How does a binder grip a helical surface where greasy side chains lie among polar and charged ones? It has to cover the former without stranding the latter away from water, and it has to fit the contours of the helices. Here the target is the antitoxin Xre/MbcA/ParS toxin-binding domain-containing protein from Dyella, and the binder is a nanobody. All structures and outcomes are computed rather than measured, so read every effect on binding as a prediction.

Target sequence: MMAEKSCFEKILVDIRRVDAMRDTLLSEAFSALEIMQSNLASMLLLNVGDRHLAERWMSTHRRAFGGRTAYEMLVDGELDVVWEKVSSEGREFDSIELGS

Starting nanobody: QVQLQESGGGLVQAGESLRLSCAASGGTLSDYAVGWFRQAPGKEREFVASIGWNGDSGYAMDFVKGRFTISRDNSKNTLYLQMNSLKPEDTAVYYCAAVPGYYNSDRDRNRGYWGQGTQVTVSS

Backbone model:
């Protein structure tokens, strides 16, 4: 019981550490976006209505982006495609109430 | 071109209330994603609250949730921020913003409109 529980507890600790590192990087990335693409960041914040959800939105792999994240799209010079997606999903967020 | 004019800021004591207004002209607010940001001296501008497209729902960050309420009056083309139980840490310049909520052919030039800001100062 203690040995088996300890094994899963160690796995959970490792997962949580990786999740915390990812959350820190997503926050830093969004802060950079607010400087480098301030209008896009503001649009996303206004449409999503929550900073943490906006941070994750930018790092989600999407079929509309050919499996890339929004950050990968920006690196590839596809700002207009990202903008279009953010704008269209704003109306969907309001009518559907997306979960975190 | 939509133009935004904030008003309602001022100096108040902690625990008091203020209502900010953002009057829009040259465009209809319901065509935009709209909300409030604030910037304290020496800090980055931060998102505070936004309103849903139908005007019945408001979203606010946890640091103001329960104290600040966003609303919109479409007949007056005006966005509001009701700020209750104000704290010294709420001291900032408050900006309203309007960004097109759907794609248009006007690239980056007209993707966001901002007011000049209104100062809110909360003394302890």
């Amino acid at each position: 019981m203690m040995a088996e529980k300890s094994c899963f507890e160690k796995i959970l600790v490792d997962i949580r550490r990786v999740d915390a590192m990812r959350d820190t990087l997503l926050s830093e990335a969004f802060s950079a976006l607010e400087i480098m693409q301030s209008n896009l960041a503001s649009m996303l914040l206004l449409n999503v209505g929550d900073r943490h959800l906006a941070e994750r939105w930018m790092s989600t792999h999407r079929r509309a982006f050919g499996g890339r994240t929004a950050y990968e799209m920006l690196v590839d010079g596809e700002l207009d495609v990202v903008w279009e997606k953010v704008s269209s999903e704003g109306r969907e967020f309001d009518s559907i109430e997306l979960g975190s | 071109q939509v133009q935004l004019q904030e008003s309602g800021g001022g100096l108040v004591q902690a625990g008091e209330s203020l209502r900010l207004s953002c009057a829009a002209s040259g465009g209809t607010l319901s065509d935009y994603a709209v909300g409030w940001f604030r910037q304290a001296p020496g800090k980055e501008r931060e998102f505070v609250a936004s309103i849903g497209w139908n005007g019945d729902s408001g979203y606010a960050m946890d640091f103001v949730k329960g104290r600040f309420t966003i609303s919109r009056d479409n007949s007056k083309n005006t966005l509001y921020l009701q700020m209750n139980s104000l704290k010294p840490e709420d001291t900032a310049v408050y900006y309203c913003a309007a960004v097109p909520g759907y794609y248009n052919s006007d690239r980056d030039r007209n993707r966001g409109y901002w007011g000049q800001g209104t100062q809110v100062t909360v003394s302890s």

Numbering runs sequentially along each chain and follows no antibody scheme. Every substitution is in the binder, and each design is built on and compared with the reference, the best design so far.

## Design 1: R111Y

Suppose R111Y is swapped in. Is that an upgrade for binding? No, it is predicted to be a large downgrade. Arg111, in the binder's CDR3 loop, rests against the target's Trp83. With tyrosine there, the complex has no dependable modelled arrangement. Arginine's flexible, positively charged side chain may suit the tryptophan better than a rigid ring does.

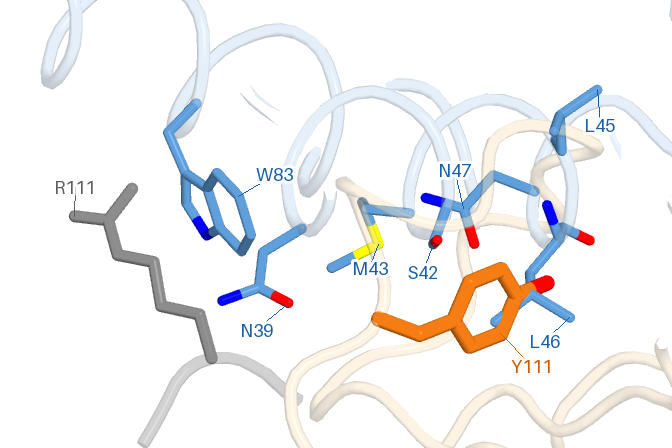
R111Y laid onto the earlier pose near target Asn39 and Trp83, with the old side chain gray, the new one orange and target residues blue. These views use one predicted model apiece and draw its polar contacts as dashes; only those that persist from model to model count as bonds in the text.

## Design 2: Y102R

Is the Y102R variant worse at binding than the reference? No, the two are predicted to be comparable. Tyr102 in CDR3 lies against the target's Arg91, and the substitution puts a second positive charge close to that arginine. The contacts do not explain why this costs so little. The starting design remains the reference.

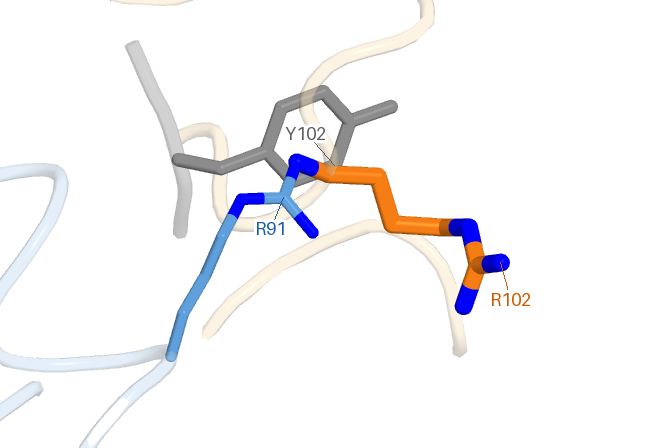
Y102R beside target Arg91, with the old binder laid onto the new pose.

## Design 3: W53F

Does W53F loosen the binder's hold on the target? Yes, the predicted hold is reduced. Trp53 in CDR2 touches the target's Arg91 and Asp94, and its backbone hydrogen-bonds to Asp94. The phenylalanine variant cannot be placed with confidence. Its smaller ring may cover too little of this patch.

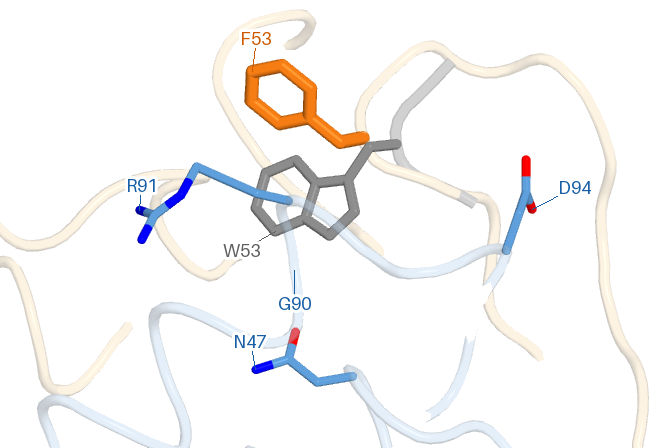
W53F near target Gly90, Arg91 and Asp94.

## Design 4: G35A

Does G35A give the target a stronger partner? No, the prediction is for a much weaker one. Gly35 in CDR1 only grazes the target's Leu46, and adding a methyl group leaves the binding arrangement uncertain. The absence of a side chain may be what makes room for that leucine.

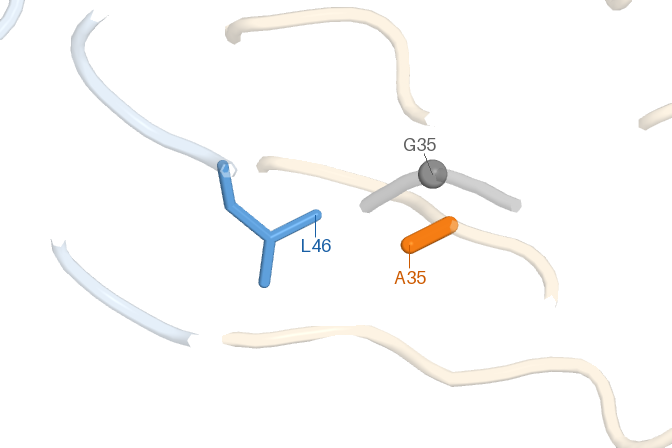
G35A next to target Leu46.

## Design 5: S50W and Y59R

Are S50W and Y59R together harmful or helpful to the complex? They are predicted to be very harmful. In CDR2, Ser50 touches the target's Leu46 and hydrogen-bonds to its backbone, while Tyr59 lies over target Gly49. The double variant has no reliable placement. Tryptophan could crowd the space that serine fits, but this design cannot separate the two effects.

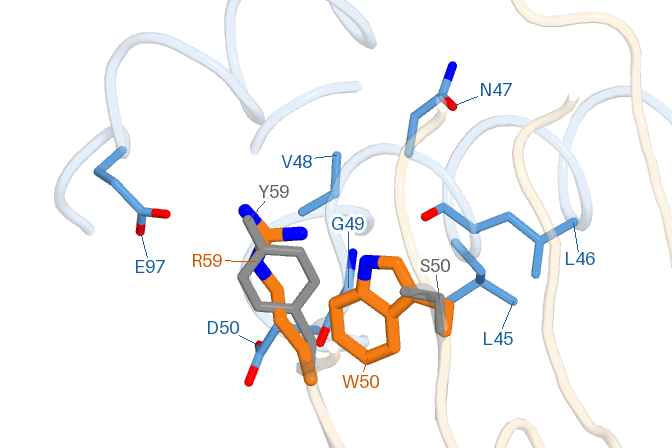
S50W and Y59R laid onto the earlier pose near target Leu45, Leu46 and Gly49.

## Design 6: G52A

Suppose G52A goes in. Would binding improve? No, the predicted result is more of a wash. Gly52 in CDR2 brushes the target's Asp94, whereas alanine brushes target Asn47 and Gly90. A methyl group seems to fit while adding little useful contact, and it is not carried forward.

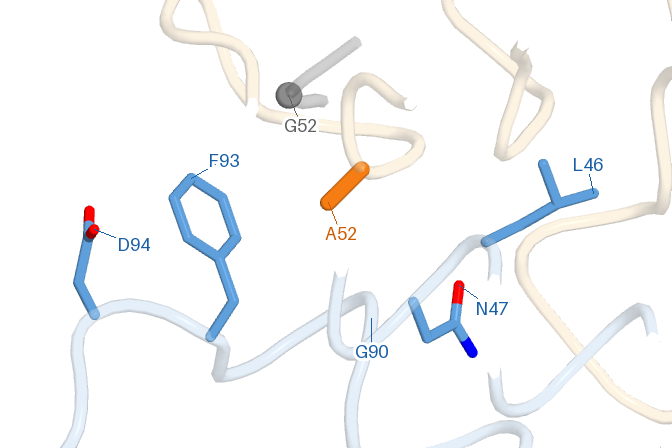
G52A near target Asn47, Gly90 and Asp94.

## Design 7: R111F

Does the R111F variant bind worse than the reference? Yes, far worse in the prediction. The arginine that meets the target's Trp83 is gone, and no trustworthy arrangement emerges. Since phenylalanine fares like tyrosine, the hydroxyl is unlikely to be the trouble. Losing arginine's charge or flexibility would account for both.

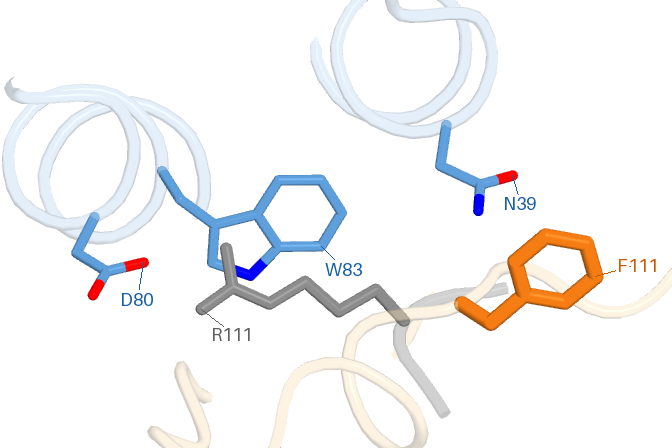
R111F near target Asn39, Asp80 and Trp83.

## Design 8: G35W and A97W

Do G35W and A97W reduce the binder's grip? Yes, the expected grip is greatly reduced. Gly35 in CDR1 and Ala97 in CDR3 each make glancing contact with the target's Leu46. With two tryptophans, the model finds no convincing fit. They probably fill space the leucine needs, although their separate effects are unknown.

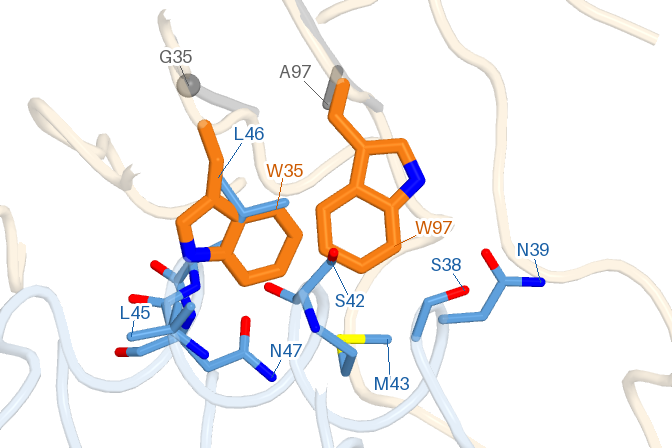
G35W and A97W laid onto the earlier pose around target Ser42, Met43 and Leu46.

## Design 9: G35S

Does G35S make the nanobody a stronger partner? No, it is predicted to be a far weaker one. Glycine's light contact with the target's Leu46 gives way to an unresolved complex. Small, polar serine does as poorly as small, nonpolar alanine, which points to size or backbone freedom more than polarity.

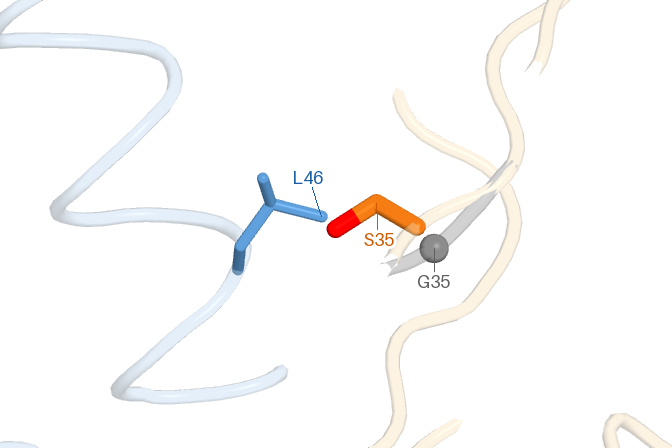
G35S laid onto the earlier pose beside target Leu46.

## Design 10: G52F and Y102F

Is the combination of G52F and Y102F harmful or helpful? It is computed to be strongly harmful. In the reference, binder Gly52 skims the target's Asp94 and binder Tyr102 leans on target Arg91. The variant's position is too uncertain to assign contacts. A ring may be too large where alanine fits, but the lost tyrosine hydroxyl could also matter.

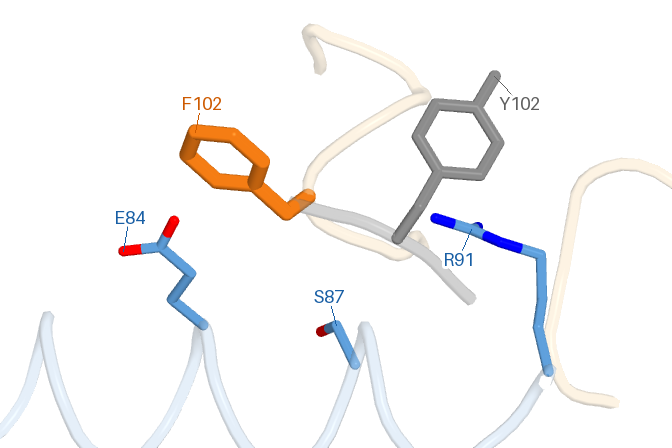
Y102F laid onto the earlier pose near target Glu84, Ser87 and Arg91.

## Design 11: G35L

Suppose G35L is introduced. Is that an upgrade? No, the model predicts a steep downgrade. Leucine might seem a natural match for the target's Leu46, which Gly35 only just reaches, yet the variant has no well-defined placement. Every side chain tried here is unfavorable, suggesting that the gap itself is useful.

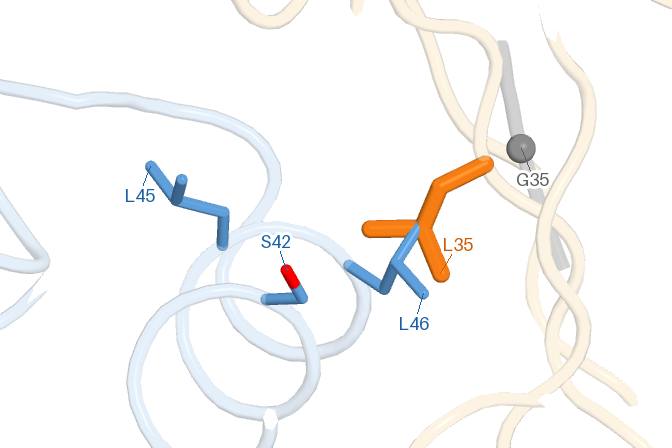
G35L laid onto the earlier pose near target Ser42, Leu45 and Leu46.

## Design 12: S50M and R111L

Is the variant with S50M and R111L a worse binder? Yes, it is predicted to be much worse. It gives up the serine that hydrogen-bonds to the backbone of target Leu46 and the arginine that meets target Trp83. No clear arrangement replaces those contacts. Both new side chains are nonpolar and cannot supply the same polar interactions, so either could be responsible.

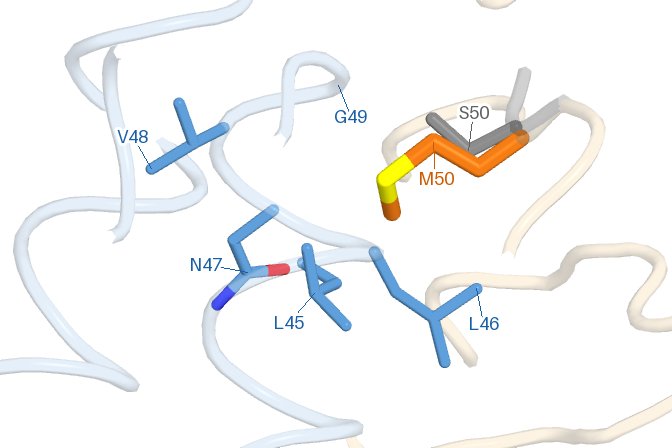
S50M laid onto the earlier pose near target Leu45, Leu46 and Asn47.

## Design 13: S50R

Does S50R weaken the hold on the target? Yes, the modelled hold is weaker. Ser50 sits close enough to hydrogen-bond to the backbone of target Leu46, and the arginine variant yields no secure placement. Arginine can also donate hydrogen bonds, but it is much longer. Together with the tryptophan and methionine designs, this suggests a need for a short side chain.

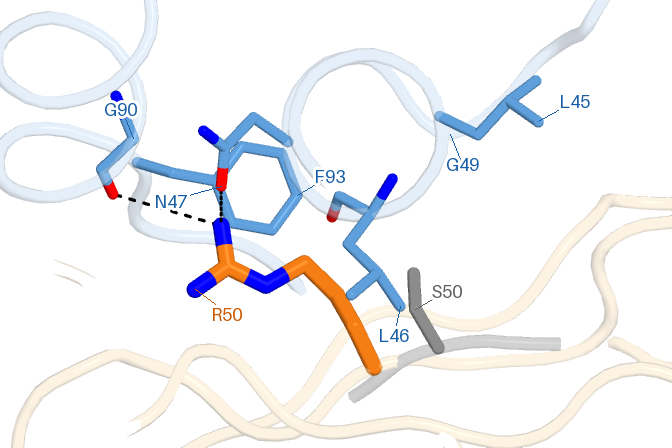
S50R near target Leu45, Leu46 and Asn47.

## Design 14: G112I

Does G112I offer the target a stronger partner? Yes, a stronger one is predicted. Gly112 in CDR3 makes no lasting contact, whereas isoleucine settles against the target's Asn39 and Ser42, and the binder shifts its pose. The branched side chain probably fills unused space along the helix, though the shift may contribute too. This design becomes the reference.

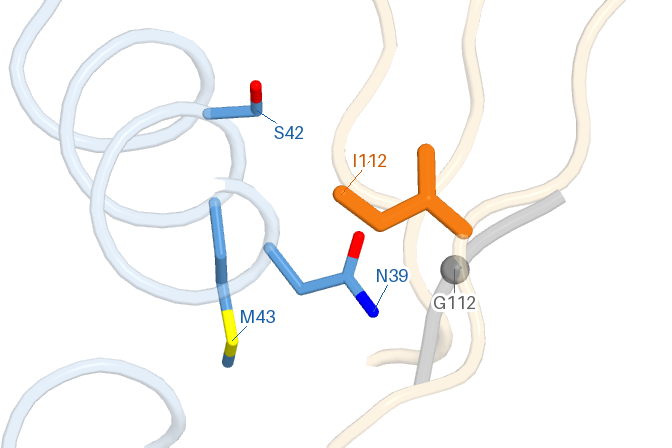
G112I beside target Asn39, Ser42 and Met43.

## Design 15: G52D and Y102F

Do G52D and Y102F harm or help the complex? They are predicted to harm it greatly. In the new reference, binder Gly52 has no consistent contact, and binder Tyr102 lies against the target's Ser87, Ser88 and Arg91. The variant cannot be reliably positioned. Aspartate may be crowded or repelled by target Asp94. However, Y102F appears in both unfavorable pairs involving position 52 and is never tested alone, so the cause stays open.

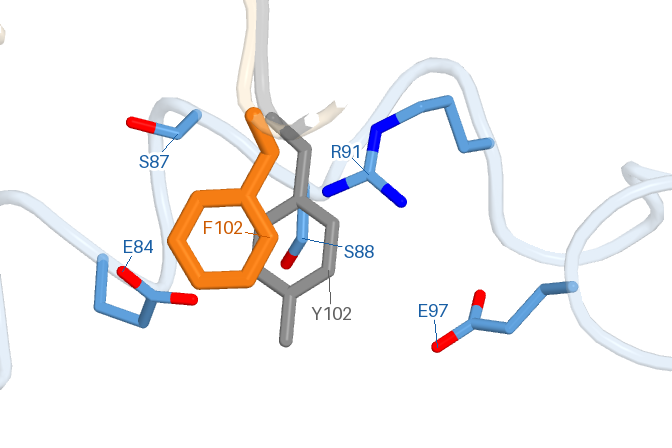
Y102F laid onto the earlier pose near target Ser87, Ser88 and Arg91.

## Design 16: Y59N

Suppose Y59N is swapped in. Is that an upgrade for binding? Yes, it is a predicted upgrade. Tyr59 in CDR2 simply rests on the target's Gly49, while asparagine keeps that contact and hydrogen-bonds to the glycine's backbone. A short amide seems well matched to this exposed stretch of loop. Framework Phe37 of the binder also gains contact with target Leu45. Y59N joins G112I in the reference.

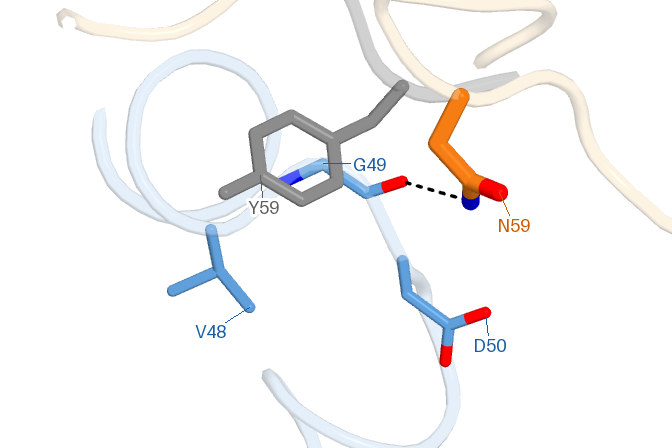
Y59N beside target Val48, Gly49 and Asp50.

## Design 17: G55W and V99A

Is the variant with G55W and V99A worse at binding than the reference? No, it is predicted to be better. Gly55 in CDR2 has no steady contact, but tryptophan spreads across the target's Asn47, Val48, Phe93 and Asp94 and hydrogen-bonds to the backbone of target Gly90. In CDR3, Val99 touches target Met43 and Leu46, while alanine retains only Met43.

Elsewhere, binder Arg109 gains contact with target Trp83, and binder Trp114 loses target Ser42. The indole's broad surface and hydrogen-bond donor offer a plausible explanation, but neither substitution is tested alone. Both are carried forward.

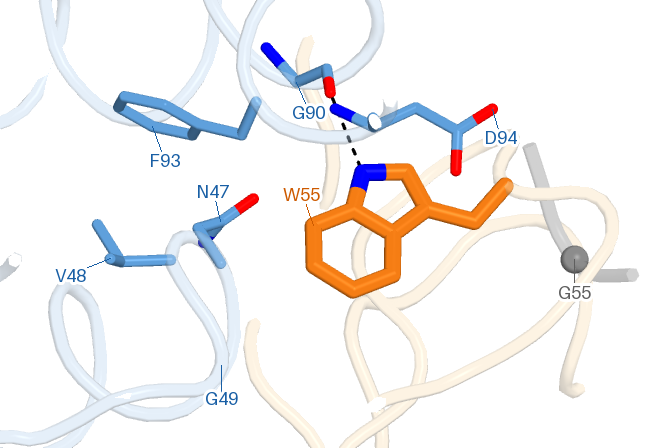
G55W among target Asn47, Val48, Gly90, Phe93 and Asp94, with the old binder laid onto the new pose.

## Design 18: D106N

Does D106N reduce how well the binder holds the target? No, the predicted hold is about the same. Asp106 in CDR3 has no regular contact, and asparagine only grazes the target's Glu84. The position seems too peripheral for its charge to matter much, and the reference is unchanged.

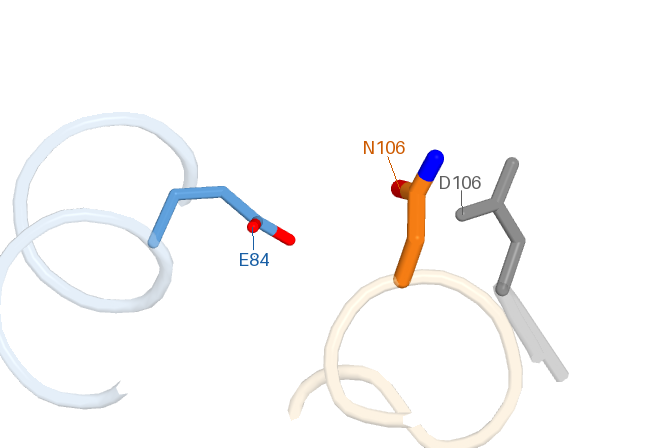
D106N near target Glu84.

## What the target wants

The best design overall is Design 17, carrying G55W, Y59N, V99A and G112I. It is predicted to bind far better than the starting nanobody, and its interface is modelled with confidence.

Final sequence: QVQLQESGGGLVQAGESLRLSCAASGGTLSDYAVGWFRQAPGKEREFVASIGWNWDSGNAMDFVKGRFTISRDNSKNTLYLQMNSLKPEDTAVYYCAAAPGYYNSDRDRNRIYWGQGTQVTVSS

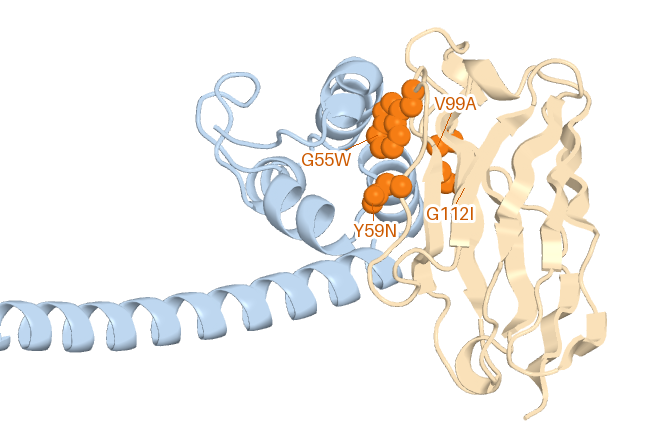
The whole final complex, with the target pale blue, the binder pale orange and side chains that differ from the start as orange spheres.

The predictions favor a close-fitting cradle for the target's Leu45 and Leu46. The binder's Phe37 and Phe47 supply aromatic walls, Ala33 and Ala97 touch Leu46, and Ser50 hydrogen-bonds to the backbone of both leucines. Keep glycine at binder position 35 and a short hydrogen-bonding side chain at 50.

Around this core, the predictions favor a branched nonpolar residue at binder position 112, against target Asn39, Ser42 and Met43, and a short amide at 59 for the backbone of target Gly49. Tryptophan at 55, in company with alanine at 99, covers the patch around target Val48 and Phe93. Tryptophan is also preferred to phenylalanine at binder position 53.

In the final model, target Trp83 is met by the binder's Pro100, Arg109 and Asn110. Binder Arg111 no longer shows a contact there, but every earlier design that replaces it is predicted to bind far worse, so avoid aromatic or greasy replacements. Above all, the predictions argue against adding bulk around target Leu46, and favor added contact at the edges of the site.